# Editing a nanobody against a DUF3764 family protein

The target is a DUF3764 family protein from an Ignavibacteriota bacterium, possibly just one domain of it: MITIVFSHGVKDFTEWKKVYDANAEHRAKAGVNVTGLYQSVDDPNMVTIIGNVPSVEDFNNFNSDPELISEMQKAGVTGIPEVKILNKVE

The starting binder is a nanobody: EVQLVESGGGLVQPGGSLRLSCAASGGDANLNAAGWFRQAPGKEREFVAAINAGRGKTAYADSVKGRFTISADNSKNTAYLQMNSLKPEDTAVYYCAKYENGRFSDWGQGTLVTVSS

Co-folded model of the target and the binder:
């Protein structure tokens, strides 16, 4: 079980959130468990997602799914995301 | 560090076809997960197509579905975009990108496609 911290911009948080919510089942089937969804204090269109996945391989397979990529692009994801892939220590 | 080089762009008439190639070299040159994007003058970069070759999955922007086909040949570290039934609105600089670690991490310099009479 590993932790992902995933940050990116969106054109419009409200519109992006609709697509994010619509993909909840797809996340669950891949073993992706989101523990928190955050907006930057200074910019509500800078989003950070924190979650757990079974392995790096499972994360990469989920996040490189072309249908997910297409949906996120249509949802208005902008720029190059920041990704941290972490082992929990404590 | 991976380097990506696109080729195959050019001038073509409406209704014509072009095949774009994206060759990867250096680092981990694997293009198992890759995508094509495009940027027309004065517009934001937009998604065109993506592939995960290891999982046998593809997806396309609505504007190109049925006309464009993405493929990959990992024995050659190359991704392709077959573009058929080209329209003037397909005119853009086309970029390939490698998908790795949750994002499109590496990008090519682009190849220009012009669709005009």
């Amino acid at each position: 079980m590993i932790t992902i911290v995933f940050s990116h911009g969106v054109k419009d948080f409200t519109e992006w959130k609709k697509v994010y919510d619509a993909n909840a089942e797809h996340r669950a089937k891949a073993g992706v468990n989101v523990t928190g969804l955050y907006q930057s204090v200074d910019d509500p269109n800078m989003v950070t997602i924190i979650g757990n996945v079974p392995s790096v391989e499972d994360f990469n397979n989920f996040n490189s799914d072309p249908e997910l990529i297409s949906e996120m692009q249509k949802a208005g994801v902008t720029g190059i995301p920041e990704v941290k892939i972490l082992n929990k220590v404590e | 560090e991976v380097q990506l080089v696109e080729s195959g762009g050019g001038l073509v008439q409406p209704g014509g076809s072009l095949r774009l190639s994206c060759a990867a070299s250096g680092g981990d040159a694997n293009l198992n997960a890759a995508g094509w994007f495009r940027q027309a003058p004065g517009k934001e970069r937009e998604f065109v197509a993506a592939i995960n070759a290891g999982r046998g999955k593809t997806a396309y922007a609505d504007s190109v579905k049925g006309r464009f086909t993405i493929s990959a040949d990992n024995s050659k570290n190359t991704a392709y975009l077959q573009m058929n039934s080209l329209k003037p609105e397909d005119t853009a600089v086309y970029y390939c990108a490698k998908y790795e670690n949750g994002r499109f991490s590496d990008w090519g310099q682009g190849t220009l496609v012009t669709v005009s009479s």

The site centers on a largely helical stretch of the target, from N61 to K74, with loop residues K11 and P81 nearby. The nanobody meets it with CDR2, CDR3 and part of its framework. Numbering is sequential along each chain, with no antibody scheme applied.

All structures here are modeled, and every binding outcome is a prediction drawn from them rather than a measurement. Each trial is compared with the baseline, the best design up to that point.

## Around CDR2

Trial 1. If the binder carried K57→R, would it bind more strongly? In CDR2, K57 forms a salt bridge with target D65 and rests against P66.

Result: No, predicted binding stays about the same. Arginine keeps both contacts, so either positive side chain seems to serve. The baseline keeps K57.

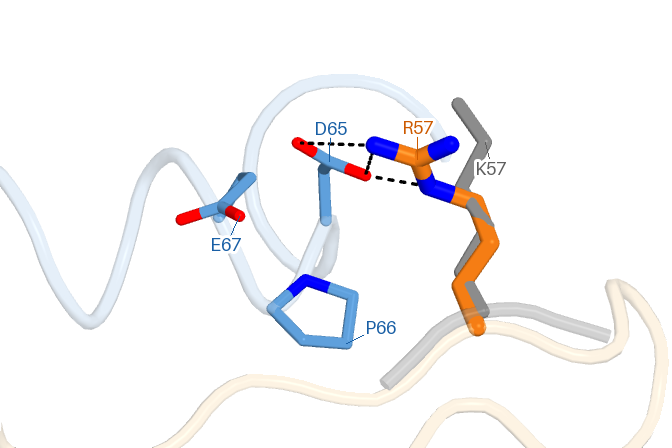
K57→R beside target D65, P66 and E67, with the old side chain gray, the new one orange and target residues blue. Only one of the repeated predictions is pictured each time, with dashes for its possible hydrogen bonds; only those that persist from model to model count as bonds in the text.

Trial 2. Does N52→I increase binding, decrease it or leave it unchanged? This CDR2 asparagine hydrogen-bonds to target S64 and touches P66.

Result: Predicted binding decreases sharply, and the model finds no reliable placement for the binder. Isoleucine's side chain cannot hydrogen-bond, which probably leaves target S64 without its partner.

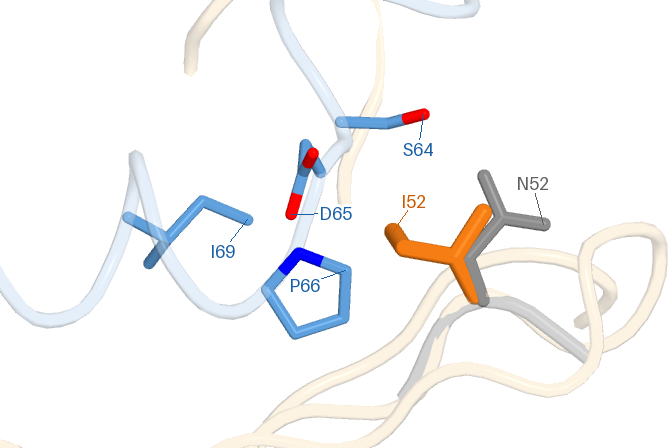
N52→I, laid onto the baseline's pose, near target S64, D65, P66 and I69.

Trial 3. Is A50→S + R103→L harmful or helpful? A50 in CDR2 touches target P66 and I69, while R103 in CDR3 lies against target P81.

Result: Very harmful in the prediction, with no dependable complex. Serine puts a hydroxyl beside nonpolar target residues and leucine removes a charge, but their effects cannot be separated.

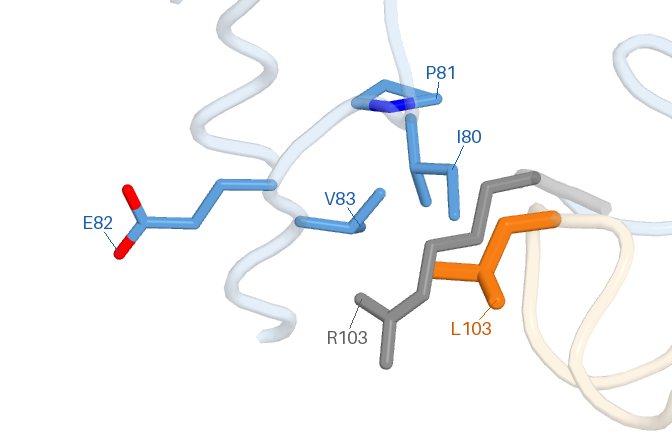
R103→L near target I80, P81, E82 and V83.

Trial 4. Is R55→K worth synthesizing for tighter binding? R55 in CDR2 leans on target N61.

Result: Probably not; predicted binding looks unchanged. Lysine makes the same contact, suggesting that arginine's guanidinium group offers nothing special here.

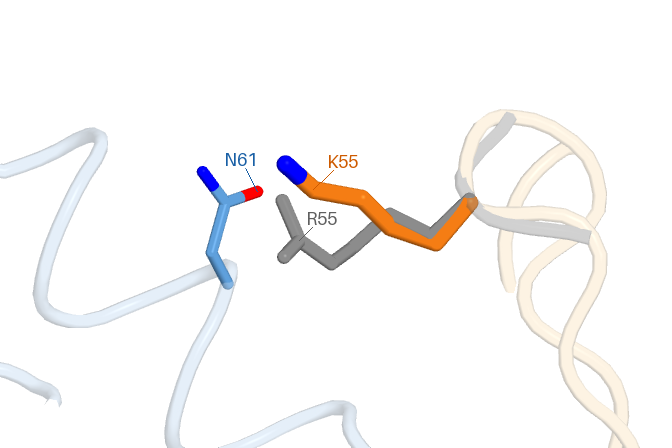
R55→K beside target N61.

Trial 5. Would N52→W bind any differently from the baseline? It replaces the amide that hydrogen-bonds to target S64, beside P66.

Result: Yes, it is predicted to bind far more weakly, and its position on the target is uncertain. The rigid indole may be too bulky, and badly shaped to reproduce that bond.

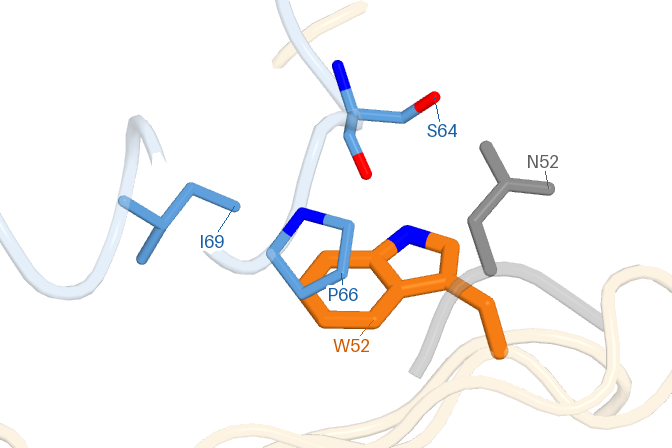
N52→W near target S64, P66 and I69.

Trial 6. Is there any binding benefit from N52→Q? This lengthens the side chain facing target S64 and P66 by one carbon.

Result: Yes, a large predicted benefit, and Q52 enters the baseline. Glutamine keeps both contacts and adds a hydrogen bond to the backbone of target N61. Binder G102 also gains a backbone hydrogen bond to target N60, while binder A50 loses target I69. Preserving the amide while extending its reach probably helps in this design.

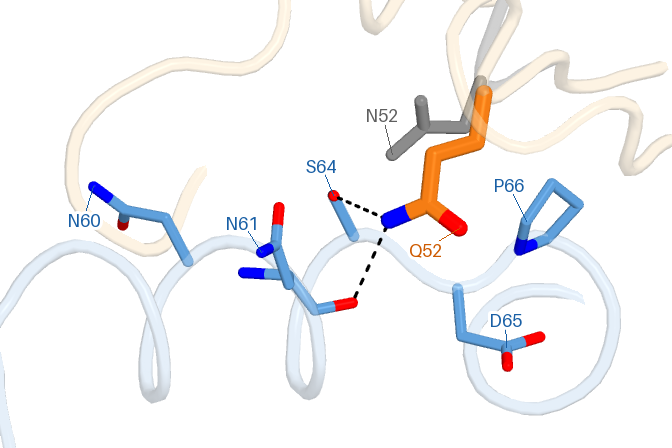
N52→Q among target N60, N61, S64, D65 and P66.

## CDR3 and the surface facing it

Trial 7. With R103→Y, would binding get stronger? In this baseline, R103 lies against target loop residues I80 and P81.

Result: No, it is predicted to weaken, so R103 stays. Tyrosine covers the same residues and binder F37 gains target Q73, but binder Y99 loses a hydrogen bond to target N63 and binder F47 loses target I69. The cost may come from shifting these neighbors.

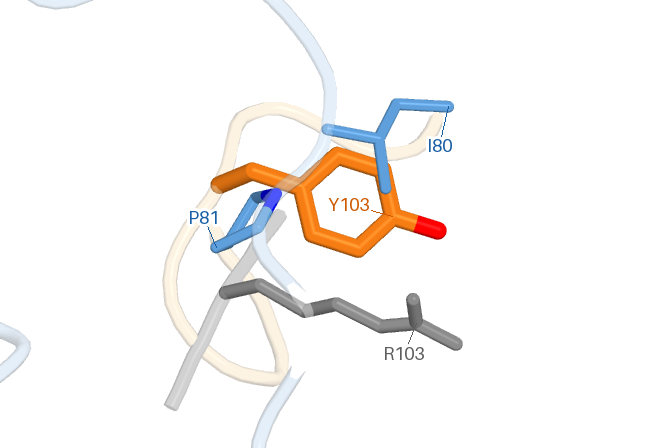
R103→Y beside target I80 and P81.

Trial 8. Does Y99→S + R103→Q raise binding, lower it or leave it alone? In CDR3, Y99 hydrogen-bonds to target N63 and touches N63 and S64, while R103 meets target I80 and P81.

Result: Predicted binding drops steeply. S99 hydrogen-bonds to target S64 instead, and binder Q52 loses its own bond to that residue. Q103 trades the loop for target V83. Shrinking both side chains plausibly leaves too little surface covered, though neither edit can be blamed alone.

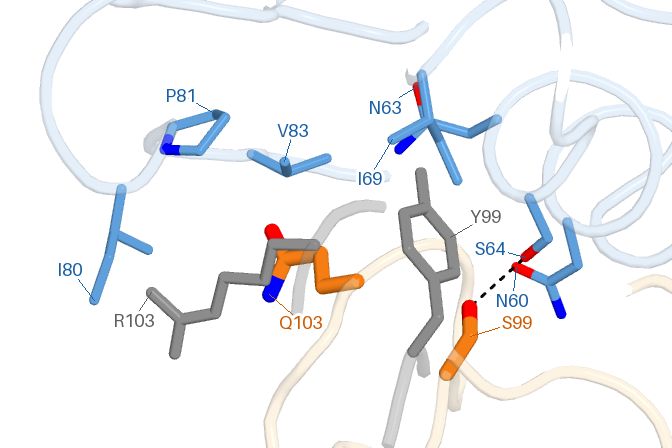
Y99→S + R103→Q near target N60, N63, S64, I69, I80, P81 and V83.

Trial 9. Does A29→S + G102→Y help or harm the complex? A29 in CDR1 has no lasting target contact, and G102 in CDR3 hydrogen-bonds through its backbone to target N60 and N63.

Result: The pair is predicted to help, and both edits join the baseline. Y102 nestles against target F6, F59, N63 and V83 and hydrogen-bonds to N60, while binder F37 picks up target Q73. S29 remains out of steady contact. The likely explanation is a ring covering a hydrophobic patch that glycine cannot reach, although this trial does not isolate it.

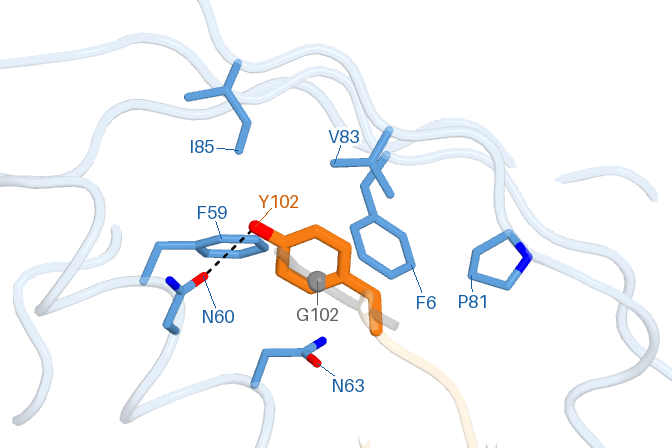
G102→Y among target F6, F59, N60, N63, P81, V83 and I85.

## Across the CDR2 and CDR3 contacts

Trial 10. Is R55→Q + A59→L + Y99→W worth making for a tighter binder? R55 touches target N61, and A59 in CDR2 meets target P66 and E67. Y99 hydrogen-bonds to target N63 and lies along N63, S64 and I69.

Result: No, it is expected to bind much worse. Q55 and L59 keep the old partners, and W99 touches target S64 and I69 and hydrogen-bonds to the N63 backbone. In the framework, however, E44 loses its salt bridge to target K11, F37 loses target Q73 and F47 loses target S70. Extra bulk may tilt the binder, but no single edit is singled out.

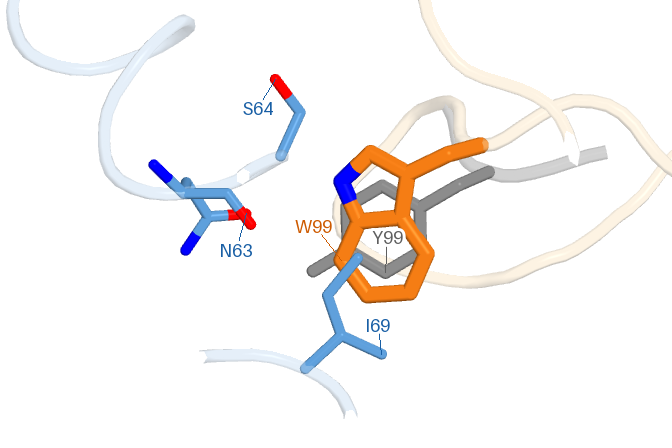
Y99→W beside target N63, S64 and I69.

Trial 11. Would Q52→T + A59→V + Y102→D change binding? Q52 hydrogen-bonds to target N61 and S64, A59 touches target P66 and E67, and Y102 covers the target patch around F6.

Result: Yes, predicted binding is far weaker, and the model cannot dock the variant convincingly. Losing the amide, adding a branched side chain and placing a charge against hydrophobic residues could each contribute.

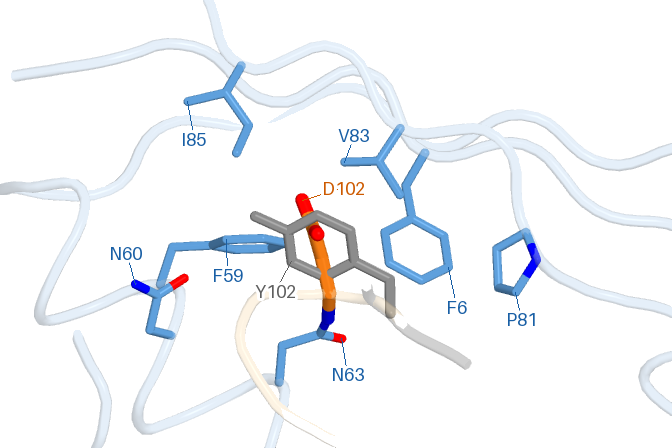
Y102→D near target F6, F59, N60, N63, P81, V83 and I85.

Trial 12. Any benefit from Q52→N, the return to the starting residue? Q52 hydrogen-bonds to target S64 and the N61 backbone, and touches P66.

Result: No predicted benefit and no harm, so Q52 stays. Asparagine holds target S64 and P66 but gives up N61. Glutamine's earlier advantage evidently depends on context; perhaps Y102 now anchors the binder well enough without the longer reach.

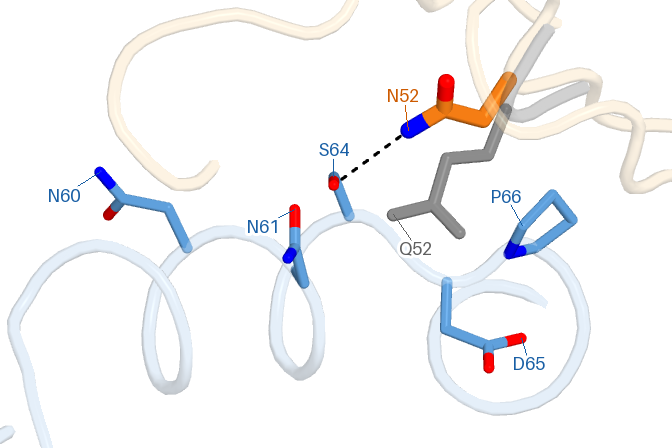
Q52→N among target N60, N61, S64, D65 and P66.

Trial 13. If the binder carried Y102→G, would it hold on more tightly? Y102 contacts target F6, F59, N63 and V83 and hydrogen-bonds to N60.

Result: No, predicted binding weakens. Glycine restores backbone bonds to target N60 and N63 but leaves the hydrophobic patch, and binder F37 and Y99 lose target Q73 and I69, respectively. Because S29 is still present, this supports crediting tyrosine for the gain in trial 9.

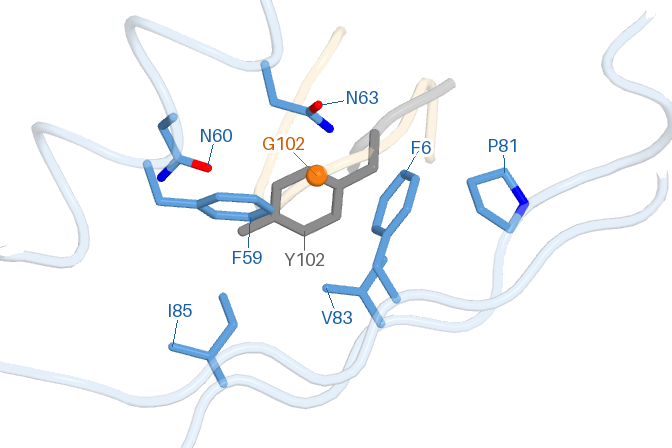
Y102→G near target F6, F59, N60, N63, P81, V83 and I85.

## CDR1 and the neighboring loops

Trial 14. Is binding higher, lower or unchanged with A33→V? A33 in CDR1 only grazes target S64.

Result: Essentially unchanged in the prediction. Valine makes fuller contact with target S64, apparently too small a gain to matter alone. The baseline keeps A33.

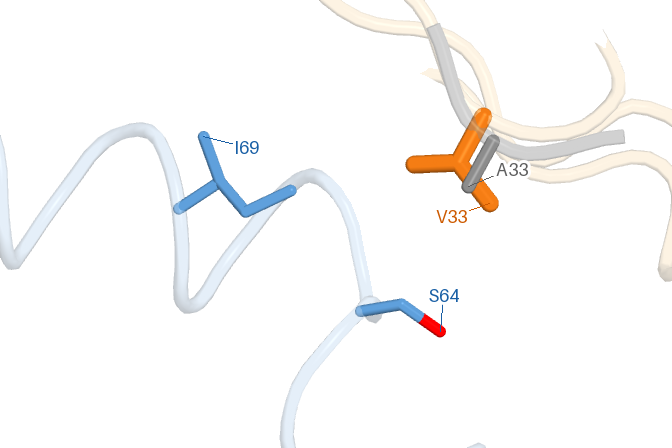
A33→V near target S64 and I69.

Trial 15. Is Y99→K + Y102→R helpful or harmful? Y99 lies along target N63, S64 and I69, and Y102 sits against target F6, F59, N63 and V83.

Result: It is predicted to be severely harmful, leaving no trustworthy bound arrangement. Flexible, charged chains are probably poor substitutes for rings on this uncharged surface, though the damage cannot be divided between them.

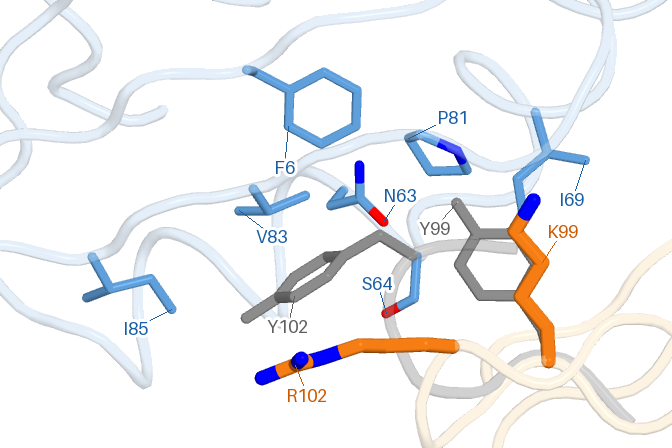
Y99→K + Y102→R, laid onto the baseline's pose, near target F6, N63, S64, I69, P81, V83 and I85.

Trial 16. Is A33→V + Q52→N + R103→Y worth synthesizing? A33 brushes target S64, Q52 hydrogen-bonds to target N61 and S64, and R103 rests on target I80 and P81.

Result: Yes, likely worth it: predicted binding improves, and all three edits enter the baseline. V33 presses against target S64, N52 hydrogen-bonds to both its side chain and its backbone, and Y103 covers target I80 and P81. Binder F104 gains target Q73, while binder D62 loses its salt bridge to target K74.

Separately, the first two edits look neutral, and R103→Y hurts an earlier baseline that has G102. The gain may come from their fit with each other or with Y102; the contacts do not settle it.

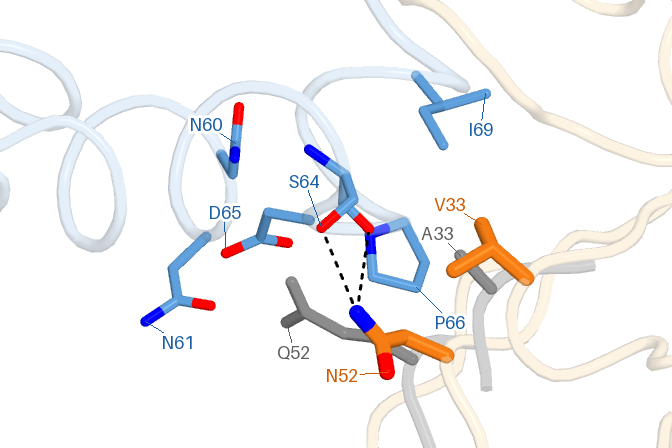
Q52→N + A33→V among target N60, N61, S64, D65, P66 and I69.

Trial 17. Would Y102→L bind differently from the baseline? Y102 covers target F6, F59, N63 and V83 and hydrogen-bonds to N60.

Result: Yes, more weakly in the prediction, so Y102 stays. Leucine touches the same patch but loses the bond to target N60. Binder V33 also loses target S64, and binder Y99 loses a hydrogen bond to target N63. Hydrophobic contact alone seems insufficient to match tyrosine.

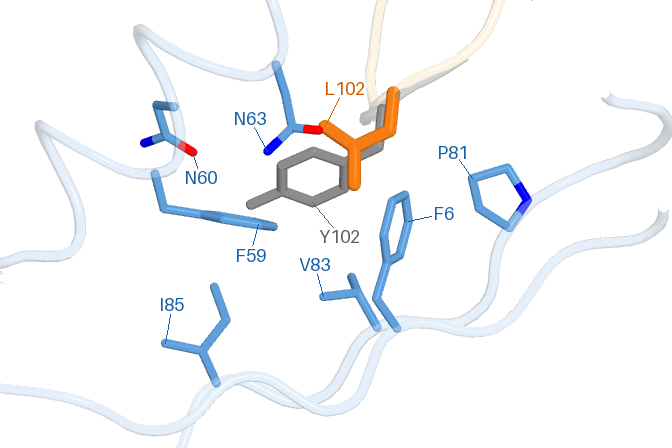
Y102→L among target F6, F59, N60, N63, P81, V83 and I85.

## What this target wants from a binder

The best design overall comes from trial 16 and carries A29→S + A33→V + G102→Y + R103→Y, with position 52 back at asparagine. Its modeled interface is confident, and it is predicted to bind far better than the start.

Its sequence is: EVQLVESGGGLVQPGGSLRLSCAASGGDSNLNVAGWFRQAPGKEREFVAAINAGRGKTAYADSVKGRFTISADNSKNTAYLQMNSLKPEDTAVYYCAKYENYYFSDWGQGTLVTVSS

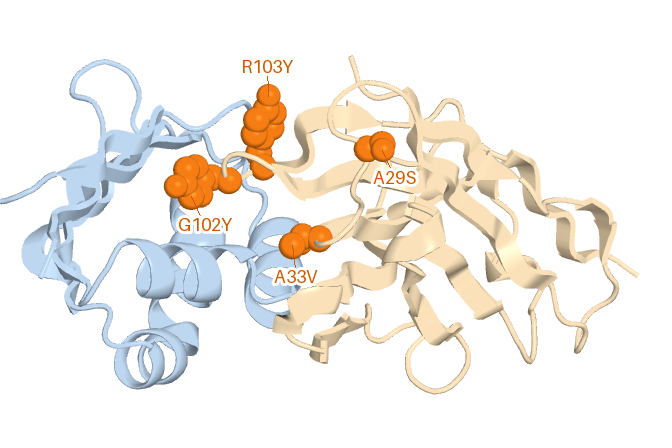
The final complex, with the target pale blue, the binder pale orange and side chains that differ from the start as orange spheres.

The predictions favor tyrosine at binder position 102, covering target F6, F59 and V83 while hydrogen-bonding to N60. Glycine and leucine both fall short there. They also favor an amide at binder position 52 to pair with target S64: asparagine or glutamine depending on context, with isoleucine and tryptophan best avoided.

Binder Y99 is worth keeping against target N63, S64 and I69, and so are the small A50 and A59 beside target P66, although all replacements at these positions come with other edits. Either lysine or arginine suits binder position 57, opposite target D65, and position 55, beside target N61. Framework residues complete the modeled interface, with F37 and F47 near target Q73 and E44 paired with target K11.

The predictions disfavor the combinations that put charges in place of binder Y99 or Y102. They favor V33 and Y103 only as part of a combination, so those edits are best judged together with their neighbors.